The target is the PqqA binding protein of Pseudomonas entomophila: MSFDRQQVPAWRPGYRFQYEPAQKGHVLLYPEGMIKLNDSAGLIGGLIDGQRSVAAIIDELQQQFPGVPEVADDIEQFMEVARAEHWITLA

The starting binder is a nanobody of 121 residues: QVQLQESGGGLVQPGGSLRLSCAASGFTFDSVSVSWVRQAPGEGREWVSFIRGRGGRIYYADSVKGRFTIARDNVKNTLYLLMDSLKSDDTAVYYCAKRRRDEPLGLDYYWGQGTQVTVSS

Computed backbone of the complex, before any changes:
């Protein structure tokens, strides 16, 4: 069974995605703390806007990895983990 | 150290079948993404199929769906590609590939030496 790529990810209320120069990377800020994101999570997270579907995010990132189909599965796995960790909603 | 050794290639008639094998060592085989990737003369590499770690998804390129089957034997640490209904367009060197790192978008691979498949009438 494949992932439903028509879902639209959005950051959960109280979570802010932003670049932090002191961390030299993206972070996810929430009331109790901060999560440092690696470069890959920063790329995916930067396309989460509550409007763009997972399919659209895949299409955009696939352009950076032409001919490598595993990109799509990586993005789906990120979304599943982010939902399970309560960073995002998927609707 | 990671080692990948492909075998089972050869010359086959259109409509024929082959089974490719990739013997793997130097890593925990059942927890990683492994792939078959082919390269025809004068062409770039094409991902034919991959199978992600245990419980993970299987992918097939549209050009091979319904004709090729990927399988993983975690007892023998061997990846297979069962190729049926072969066409001349399937002529290529077939490589086994293993993800170097499992982090998202960490798309770097260890590669085997390849095995030649030639489909000719």
């Amino acid at each position: 069974m494949s992932f439903d790529r028509q879902q639209v990810p959005a950051w959960r209320p109280g979570y802010r995605f932003q670049y932090e120069p002191a961390q030299k990377g993206h972070v996810l800020l929430y009331p109790e703390g901060m999560i440092k994101l690696n470069d890959s999570a920063g790329l995916i997270g930067g396309l989460i806007d509550g409007q763009r579907s997972v399919a659209a995010i895949i299409d955009e990132l696939q352009q950076q990895f032409p001919g490598v189909p595993e990109v799509a599965d990586d993005i789906e796995q990120f979304m599943e983990v982010a939902r399970a960790e309560h960073w995002i909603t998927l609707a | 150290q990671v080692q990948l050794q492909e075998s089972g290639g050869g010359l086959v008639q259109p409509g024929g079948s082959l089974r490719l094998s990739c013997a793997a060592s130097g890593f925990t085989f059942d927890s990683v993404s492994v792939s078959w990737v082919r390269q025809a003369p004068g062409e770039g590499r094409e991902w034919v199929s991959f199978i992600r770690g245990r419980g993970g998804r299987i992918y097939y390129a549209d050009s091979v769906k319904g004709r090729f089957t990927i399988a993983r034997d975690n007892v023998k640490n061997t990846l297979y590609l069962l190729m049926d209904s072969l066409k001349s367009d399937d002529t290529a060197v077939y490589y086994c590939a293993k993800r170097r790192r499992d982090e998202p978008l960490g798309l770097d691979y260890y590669w085997g030496q390849g095995t030649q498949v030639t489909v000719s009438s």

The site is largely helical and has two chemical characters. The target's Glu70, Asp73, Asp74 and Glu76 form an acidic face, which the binder meets with Arg52 and Arg57 of CDR2 and Arg99 of CDR3 (numbering is sequential along each chain). Beside it, the target's Leu43, Ile44, Phe65, Val68 and Val71 form a nonpolar patch that receives the binder's Leu105 and Leu107. The target's Pro69 rests against the binder's Trp47, Phe50 and Tyr59, while the binder's Ser33 and Tyr109 hydrogen-bond to Glu70.

Each trial makes several mutations in the reference, the best binder so far, and is judged against it. All structures, and all gains, losses and ties, are computed rather than measured.

Carrying R57Y, Y59L and R99K, the binder is predicted to be far weaker than the starting reference. Arg57 normally pairs with the target's Asp73 and Glu76, Arg99 with its Glu70 and Asp74, and Tyr59 lies against its Pro69. The variant has no reliable docked structure, so weakened charge pairing is only a plausible explanation.

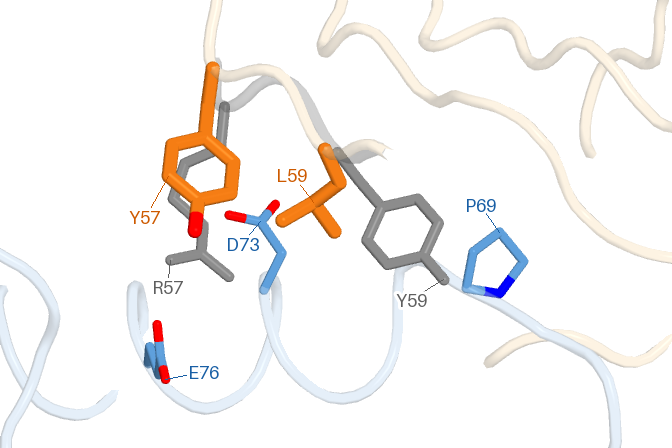
R57Y and Y59L near the target's Pro69, Asp73 and Glu76, with the old binder laid onto the new pose, old side chains gray, new ones orange and target residues blue. These views use one predicted model apiece and draw its polar contacts as dashes; the text counts only contacts that most of the models share.

The modelled affinity of the R57A, P104Q, L107G variant is lower than that of the reference. Alanine cannot form the salt bridges of Arg57, and glycine has no side chain to set against the target's Phe65 and Val68. Glutamine may also loosen the backbone where Pro104 hydrogen-bonds to the target's Ser40. The binder's placement is uncertain, and these effects cannot be separated.

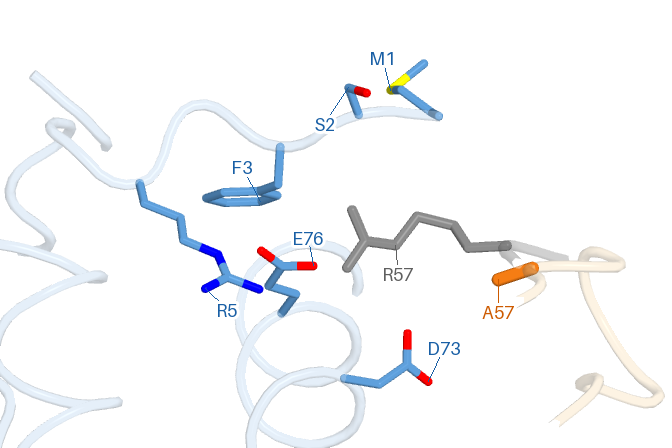
R57A beside the target's Arg5, Asp73 and Glu76.

The predicted outcome of R52Y, L105Y and L107F for engagement of the target is a large loss. The first mutation removes the charge that Arg52 offers to the target's Glu70 and Asp74, and the others replace the leucines on the nonpolar patch with larger rings. Lost attraction and crowding are both possible, with no dependable model to decide between them.

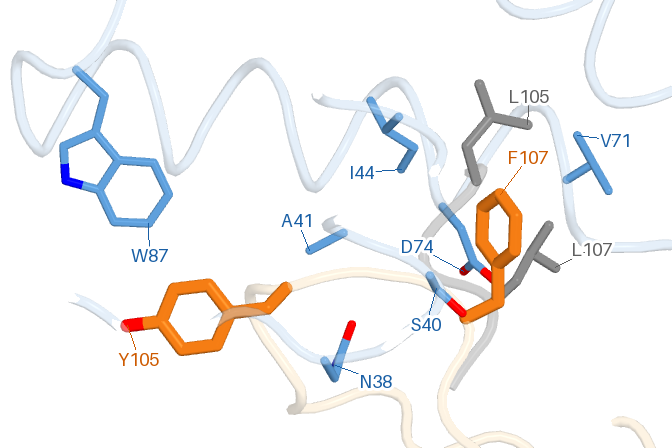
L105Y and L107F near the target's Ser40, Ile44, Val71 and Asp74, with the old binder superimposed on the new pose.

For S33K, R52Y and L105M, the computed consequence for complex formation is a large loss. Arg52 again gives up its charge, a long lysine replaces the serine bonded to the target's Glu70, and flexible methionine replaces branched Leu105. No clear binding mode emerges, but a new positive charge at position 33 apparently cannot make up for the rest.

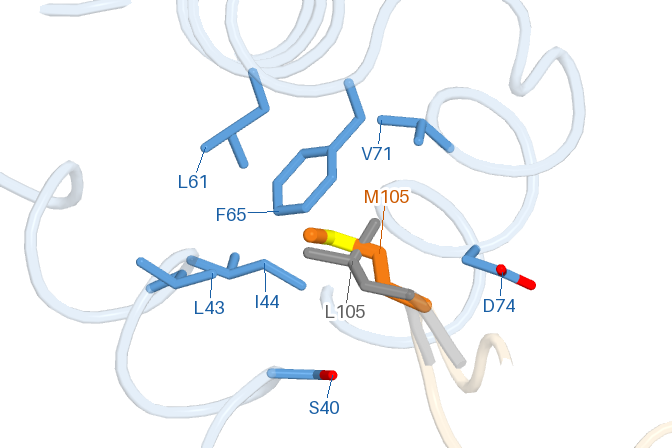
L105M among the target's Ser40, Leu43, Ile44, Phe65 and Val71.

With V34M, G106V and L107Y, the binder is predicted to be stronger, and it becomes the reference. Tyr107 keeps the leucine's contacts with the target's Phe65 and Val68, extends to Glu70, Val71 and Asp74, and hydrogen-bonds to Asp74. The binder's Arg52 also gains a salt bridge to the target's Asp73. A ring with a polar tip seems suited to this border between nonpolar and acidic surfaces. However, Met34 and Val106, though without steady target contacts, may contribute by shaping the loops.

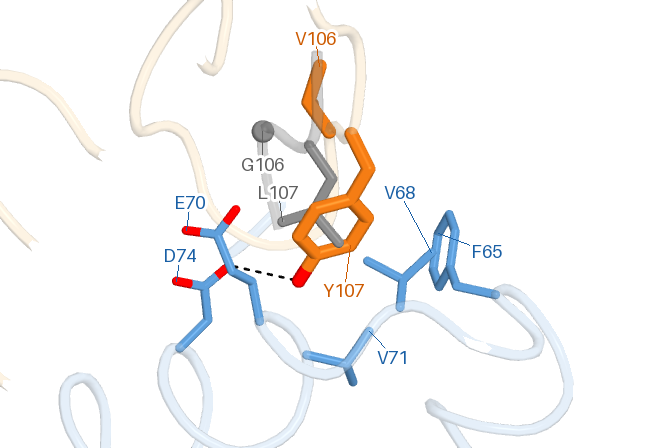
L107Y and G106V with the target's Phe65, Val68, Glu70, Val71 and Asp74.

The F29V, D30S, D108E variant has slightly higher computed affinity and takes over as the reference. None of these positions steadily touches the target before or after, so contacts do not explain the gain. Removing a negative charge could help near an acidic site, but that is conjecture.

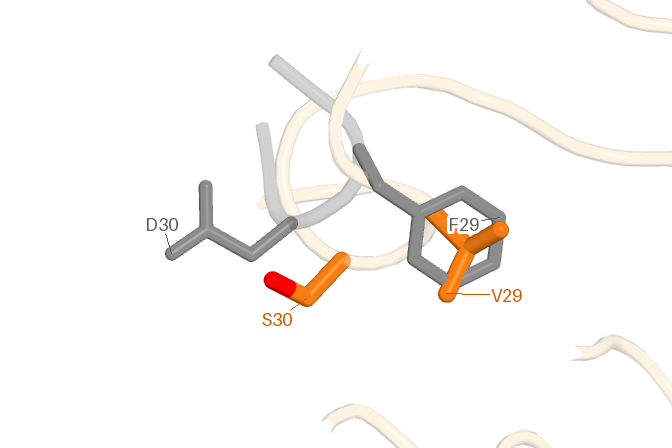
F29V and D30S, with no target residue close enough to draw.

The expected effect of V29L, S30D and Y107L on engagement is a loss. Leu107 retreats to the target's Phe65 and Val68, giving up the hydrogen bond to Asp74, and the binder's Leu105 leaves the target's Leu43 and Phe65 while gaining Val71. This reseating of CDR3 may be responsible, although the CDR1 mutations, away from the interface, could also count.

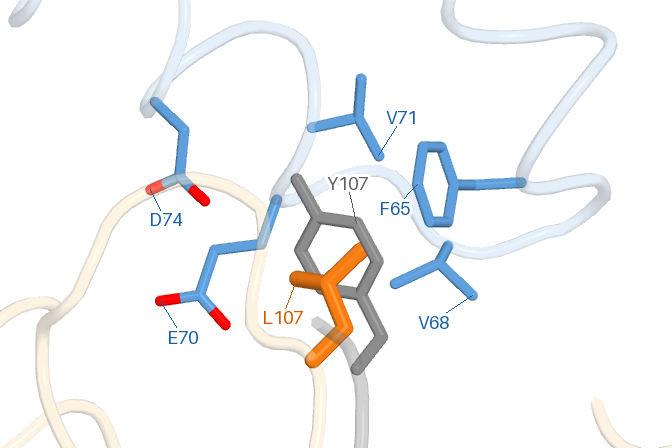
Y107L against the target's Phe65, Val68, Glu70, Val71 and Asp74.

R57H, Y59F and R99Y bring a large predicted loss in complex formation. Phenylalanine preserves the ring that meets the target's Pro69, but tyrosine and mostly neutral histidine cannot reproduce the arginines' salt bridges to the acidic face. Lost charge is the likelier cause, though the complex cannot be modelled with confidence.

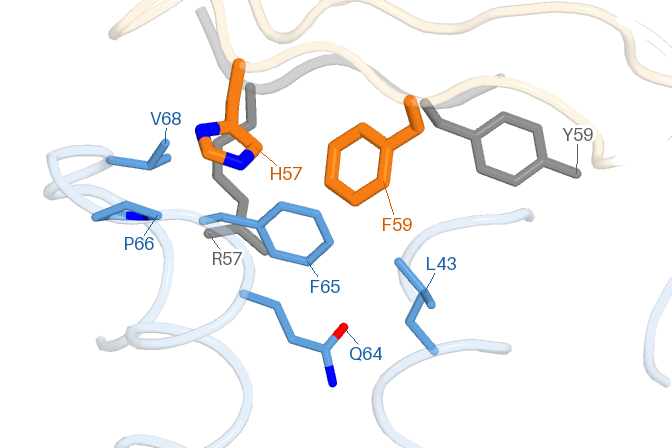
R57H and Y59F near the target's Leu43, Phe65 and Val68, with the old binder overlaid on the new pose.

Bearing R99K and P104Y, the binder is expected to be weaker than the reference. Lys99 still pairs with the target's Glu70 and Asp74, and Tyr104 reaches beyond Asp74 to Gln77 and Phe78. Yet the binder's Tyr109 loses its hydrogen bond to Glu70, and Leu105 loses touch with the target's Leu43. New contacts at the edge may not repay disturbance at the centre.

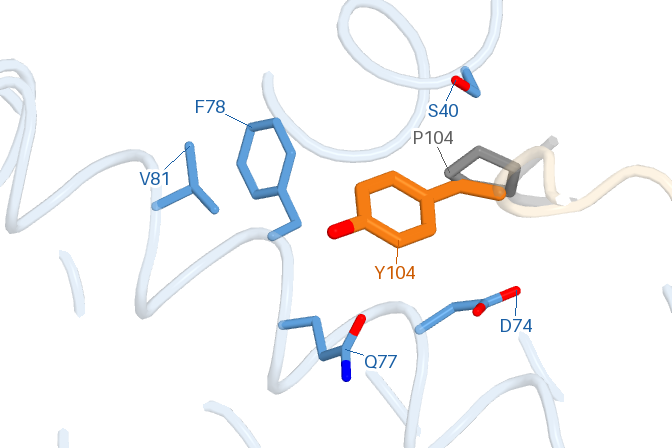
P104Y beside the target's Asp74, Gln77 and Phe78.

The predicted affinity of the G55T, D102E, Y107F variant is lower. Phe107 covers the same target residues as tyrosine but cannot hydrogen-bond to Asp74, and covering a carboxylate without offering it a partner may be costly. Thr55 only grazes the target's Gln77, and Glu102 makes no lasting contact. The binder's Arg57 also loses its salt bridge to the target's Glu76, so the cause may be shared.

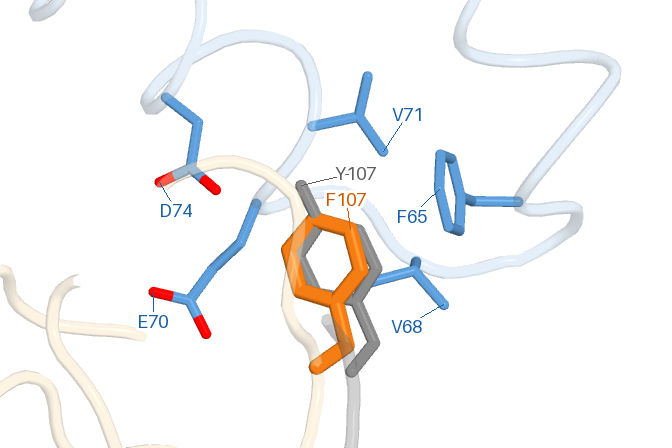
Y107F with the target's Phe65, Val68, Glu70, Val71 and Asp74.

The modelled outcome of F50N and Y109R for engagement is a loss. Phe50 spans the target's Pro69, Glu70 and Asp73, whereas the smaller asparagine reaches only Pro69. Arg109 replaces a hydrogen bond to Glu70 with a salt bridge, but the binder's Arg52 loses its own bridge to that residue, and Arg57 its bridge to Glu76. The added charge seems to redistribute ion pairs while packing shrinks.

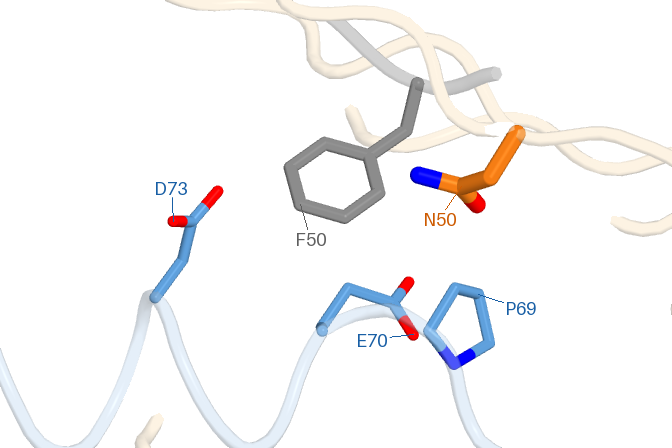
F50N facing the target's Pro69, Glu70 and Asp73.

For L105I and Y107L, the predicted consequence for complex formation is a large loss. Ile105 stays on the nonpolar patch but exchanges the target's Phe65 for Val71 and Asp74, while Leu107 lacks the tyrosine's hydrogen bond. The loss exceeds that of the earlier trial containing Y107L, suggesting that isoleucine, which branches next to the backbone, fits less well than leucine.

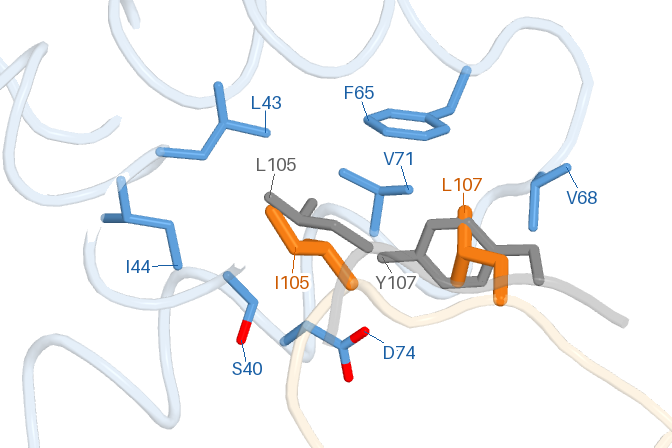
L105I and Y107L among the target's Leu43, Ile44, Phe65, Val68, Val71 and Asp74.

Carrying V29I, I58T and D102E, the binder is predicted to be about as strong as the reference, which is retained. Neither the old nor the new residues hold steady contacts with the target, which probably explains the tolerance.

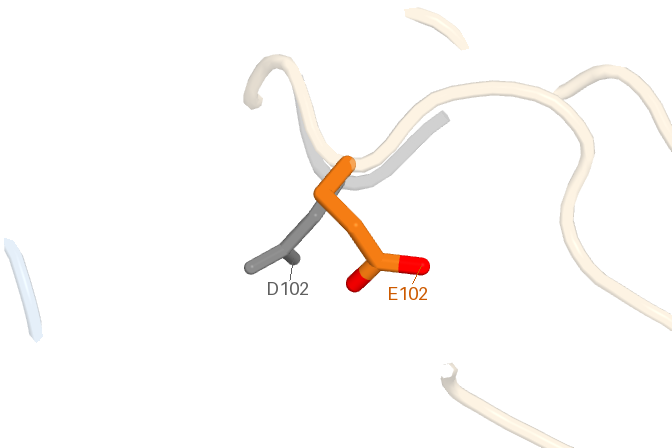
D102E, with no target residue near enough to appear.

The computed affinity of the F50E, R99Y variant is far lower. A carboxylate replaces the ring beside the target's Glu70 and Asp73, and the arginine that pairs with Glu70 and Asp74 disappears. Both changes should work against an acidic surface, although no trustworthy structure is available to show it.

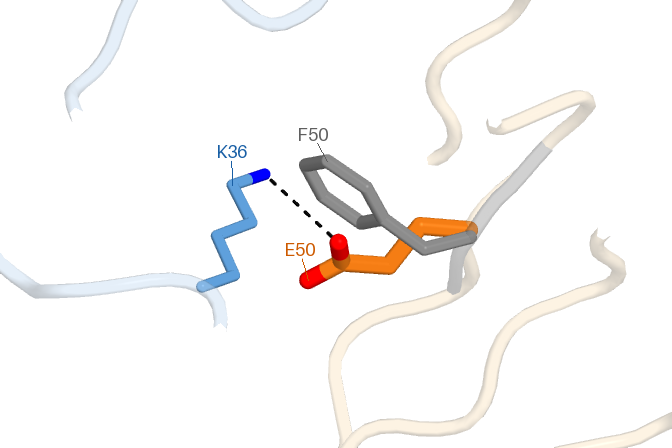
F50E near the target's Lys36, with the old binder laid onto the new pose.

The predicted effect of S33H and R57K on engagement is essentially nil, and the reference stands. Lys57 keeps the salt bridges to the target's Asp73 and Glu76, suggesting that charge matters more here than arginine's shape. His33 gives up the serine's hydrogen bond to the target's Glu70, and the binder's Arg52 loses its bridges to Glu70 and Asp74. New contacts from the binder's Glu103 to the target's Asn38 and Ser40 may compensate.

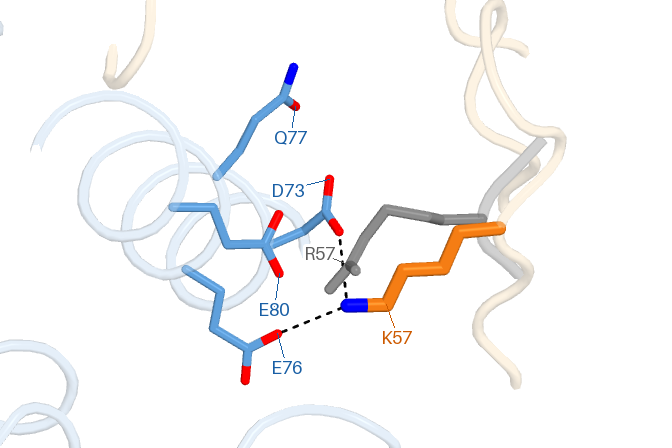
R57K beside the target's Asp73, Glu76, Gln77 and Glu80.

S35Y and R99K produce a large computed loss in complex formation. Where Ser35 only brushes the target's Glu70, tyrosine presses against it and forms a hydrogen bond, but the binder's Ser33 and Arg52 lose their polar links to that glutamate. Lys99 pairs with Glu70 and no longer with Asp74. Since lysine reaches both in an earlier trial, the bulky tyrosine may be disrupting the network.

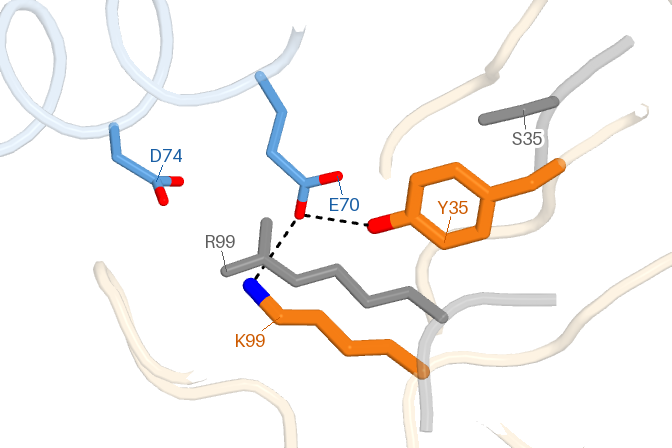
R99K and S35Y with the target's Glu70 and Asp74.

With S33N, F50K and R99Y, the binder is expected to be far weaker. The mutations alter a hydrogen-bond partner of the target's Glu70, remove a ring from its Pro69, and abolish the salt bridges of Arg99. The docking is unresolved, but moving a positive charge from position 99 to 50 does not appear to preserve recognition.

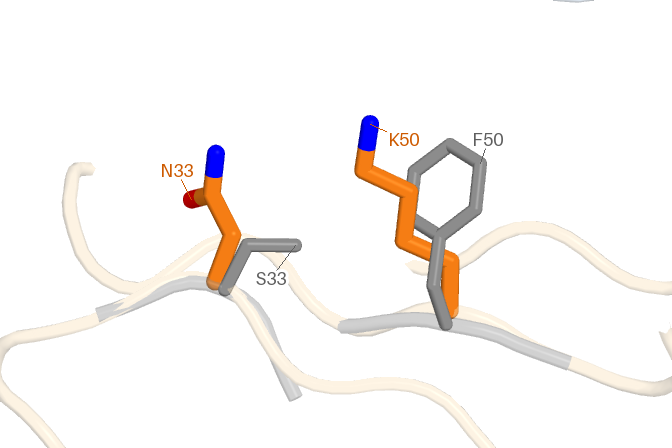
F50K and S33N, with the old binder superimposed on the new pose and no target residue within drawing range.

The Y59N, Y107S variant has slightly higher predicted affinity and becomes the reference. Asn59 lets go of the target's Pro69, and Ser107 merely skims Phe65 and Val68, with no hydrogen bond to Asp74. Meanwhile the binder's Ser33 settles against the target's Glu70, and Leu105 regains the target's Val71. Contacts do not readily explain the gain, but neither tyrosine is indispensable. Unlike phenylalanine, a small polar residue at 107 may leave the nearby acids open to water.

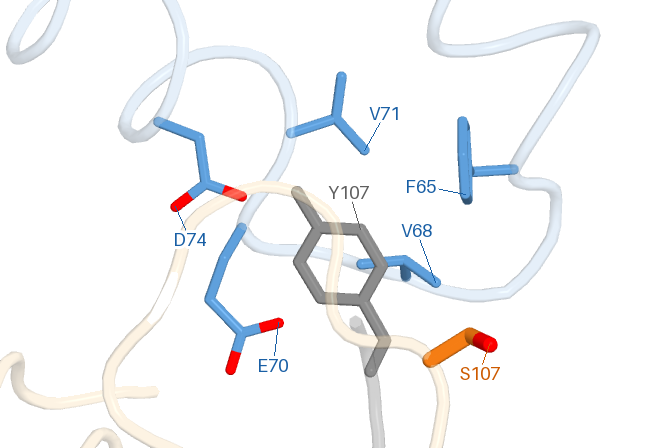
Y107S near the target's Phe65, Val68, Glu70, Val71 and Asp74.

The computed outcome of M34V, L105I and V106G for engagement is a large loss. Ile105 touches the target's Ser40, Phe65 and Asp74 but loses the leucine's hold on Leu43, Ile44 and Val71, and the binder's Arg99 loses its salt bridge to the target's Glu70. Isoleucine again looks ill-fitting, although the reversions at 34 and 106 may contribute, glycine perhaps by loosening CDR3.

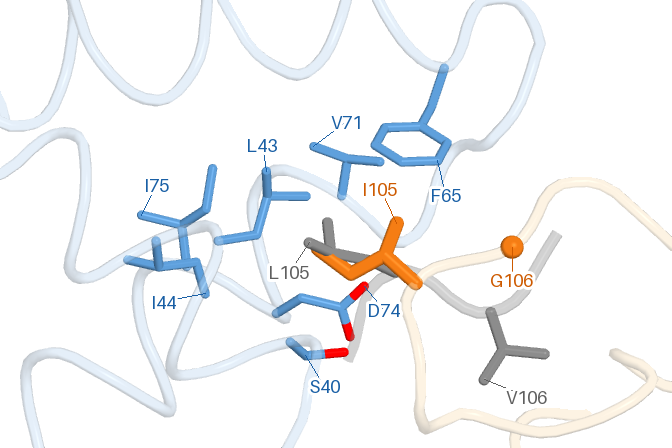
L105I and V106G among the target's Ser40, Leu43, Ile44, Phe65, Val71 and Asp74.

The best design overall carries F29V, D30S, V34M, Y59N, G106V, L107S and D108E. It is predicted to bind far better than the start, and its interface is modelled with moderate confidence.

Its sequence is: QVQLQESGGGLVQPGGSLRLSCAASGFTVSSVSMSWVRQAPGEGREWVSFIRGRGGRINYADSVKGRFTIARDNVKNTLYLLMDSLKSDDTAVYYCAKRRRDEPLVSEYYWGQGTQVTVSS

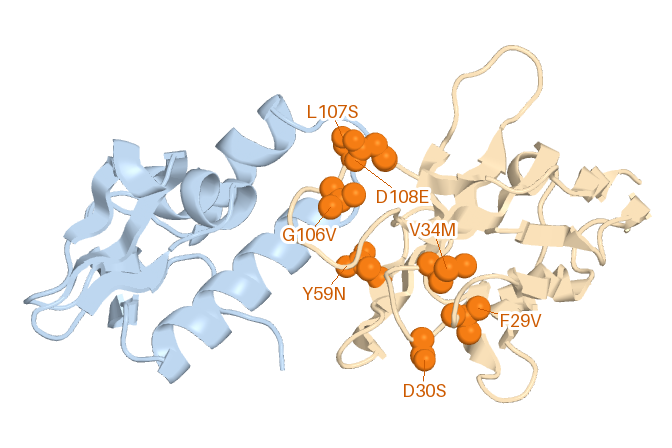
The whole final complex, with the target pale blue, the binder pale orange and side chains that differ from the start as orange spheres.

The predictions favor a binder that meets the target's acidic helix with well-placed positive charges. In the best design, Arg52 pairs with the target's Asp73 and Asp74, Arg57 with Asp73, Glu76 and Glu80, and Arg99 with Glu70 and Asp74. Lysine appears acceptable at 57, whereas every variant replacing Arg52 or Arg99 fares worse. The binder's Trp47 and Phe50 supply aromatic surfaces for the target's Pro69, the hydroxyls of Ser33 and Tyr109 serve its Glu70, and Leu105 anchors CDR3 on its nonpolar patch. At binder position 107, the favored designs carry tyrosine or serine, together with Met34 and Val106.

Because mutations come in groups, each preference is an inference. Taken together, the predictions argue against neutralizing the interface arginines, putting a polar or charged residue at 50, crowding the target's Glu70 from position 35, or exchanging Leu105 for a different shape, even one as close as isoleucine.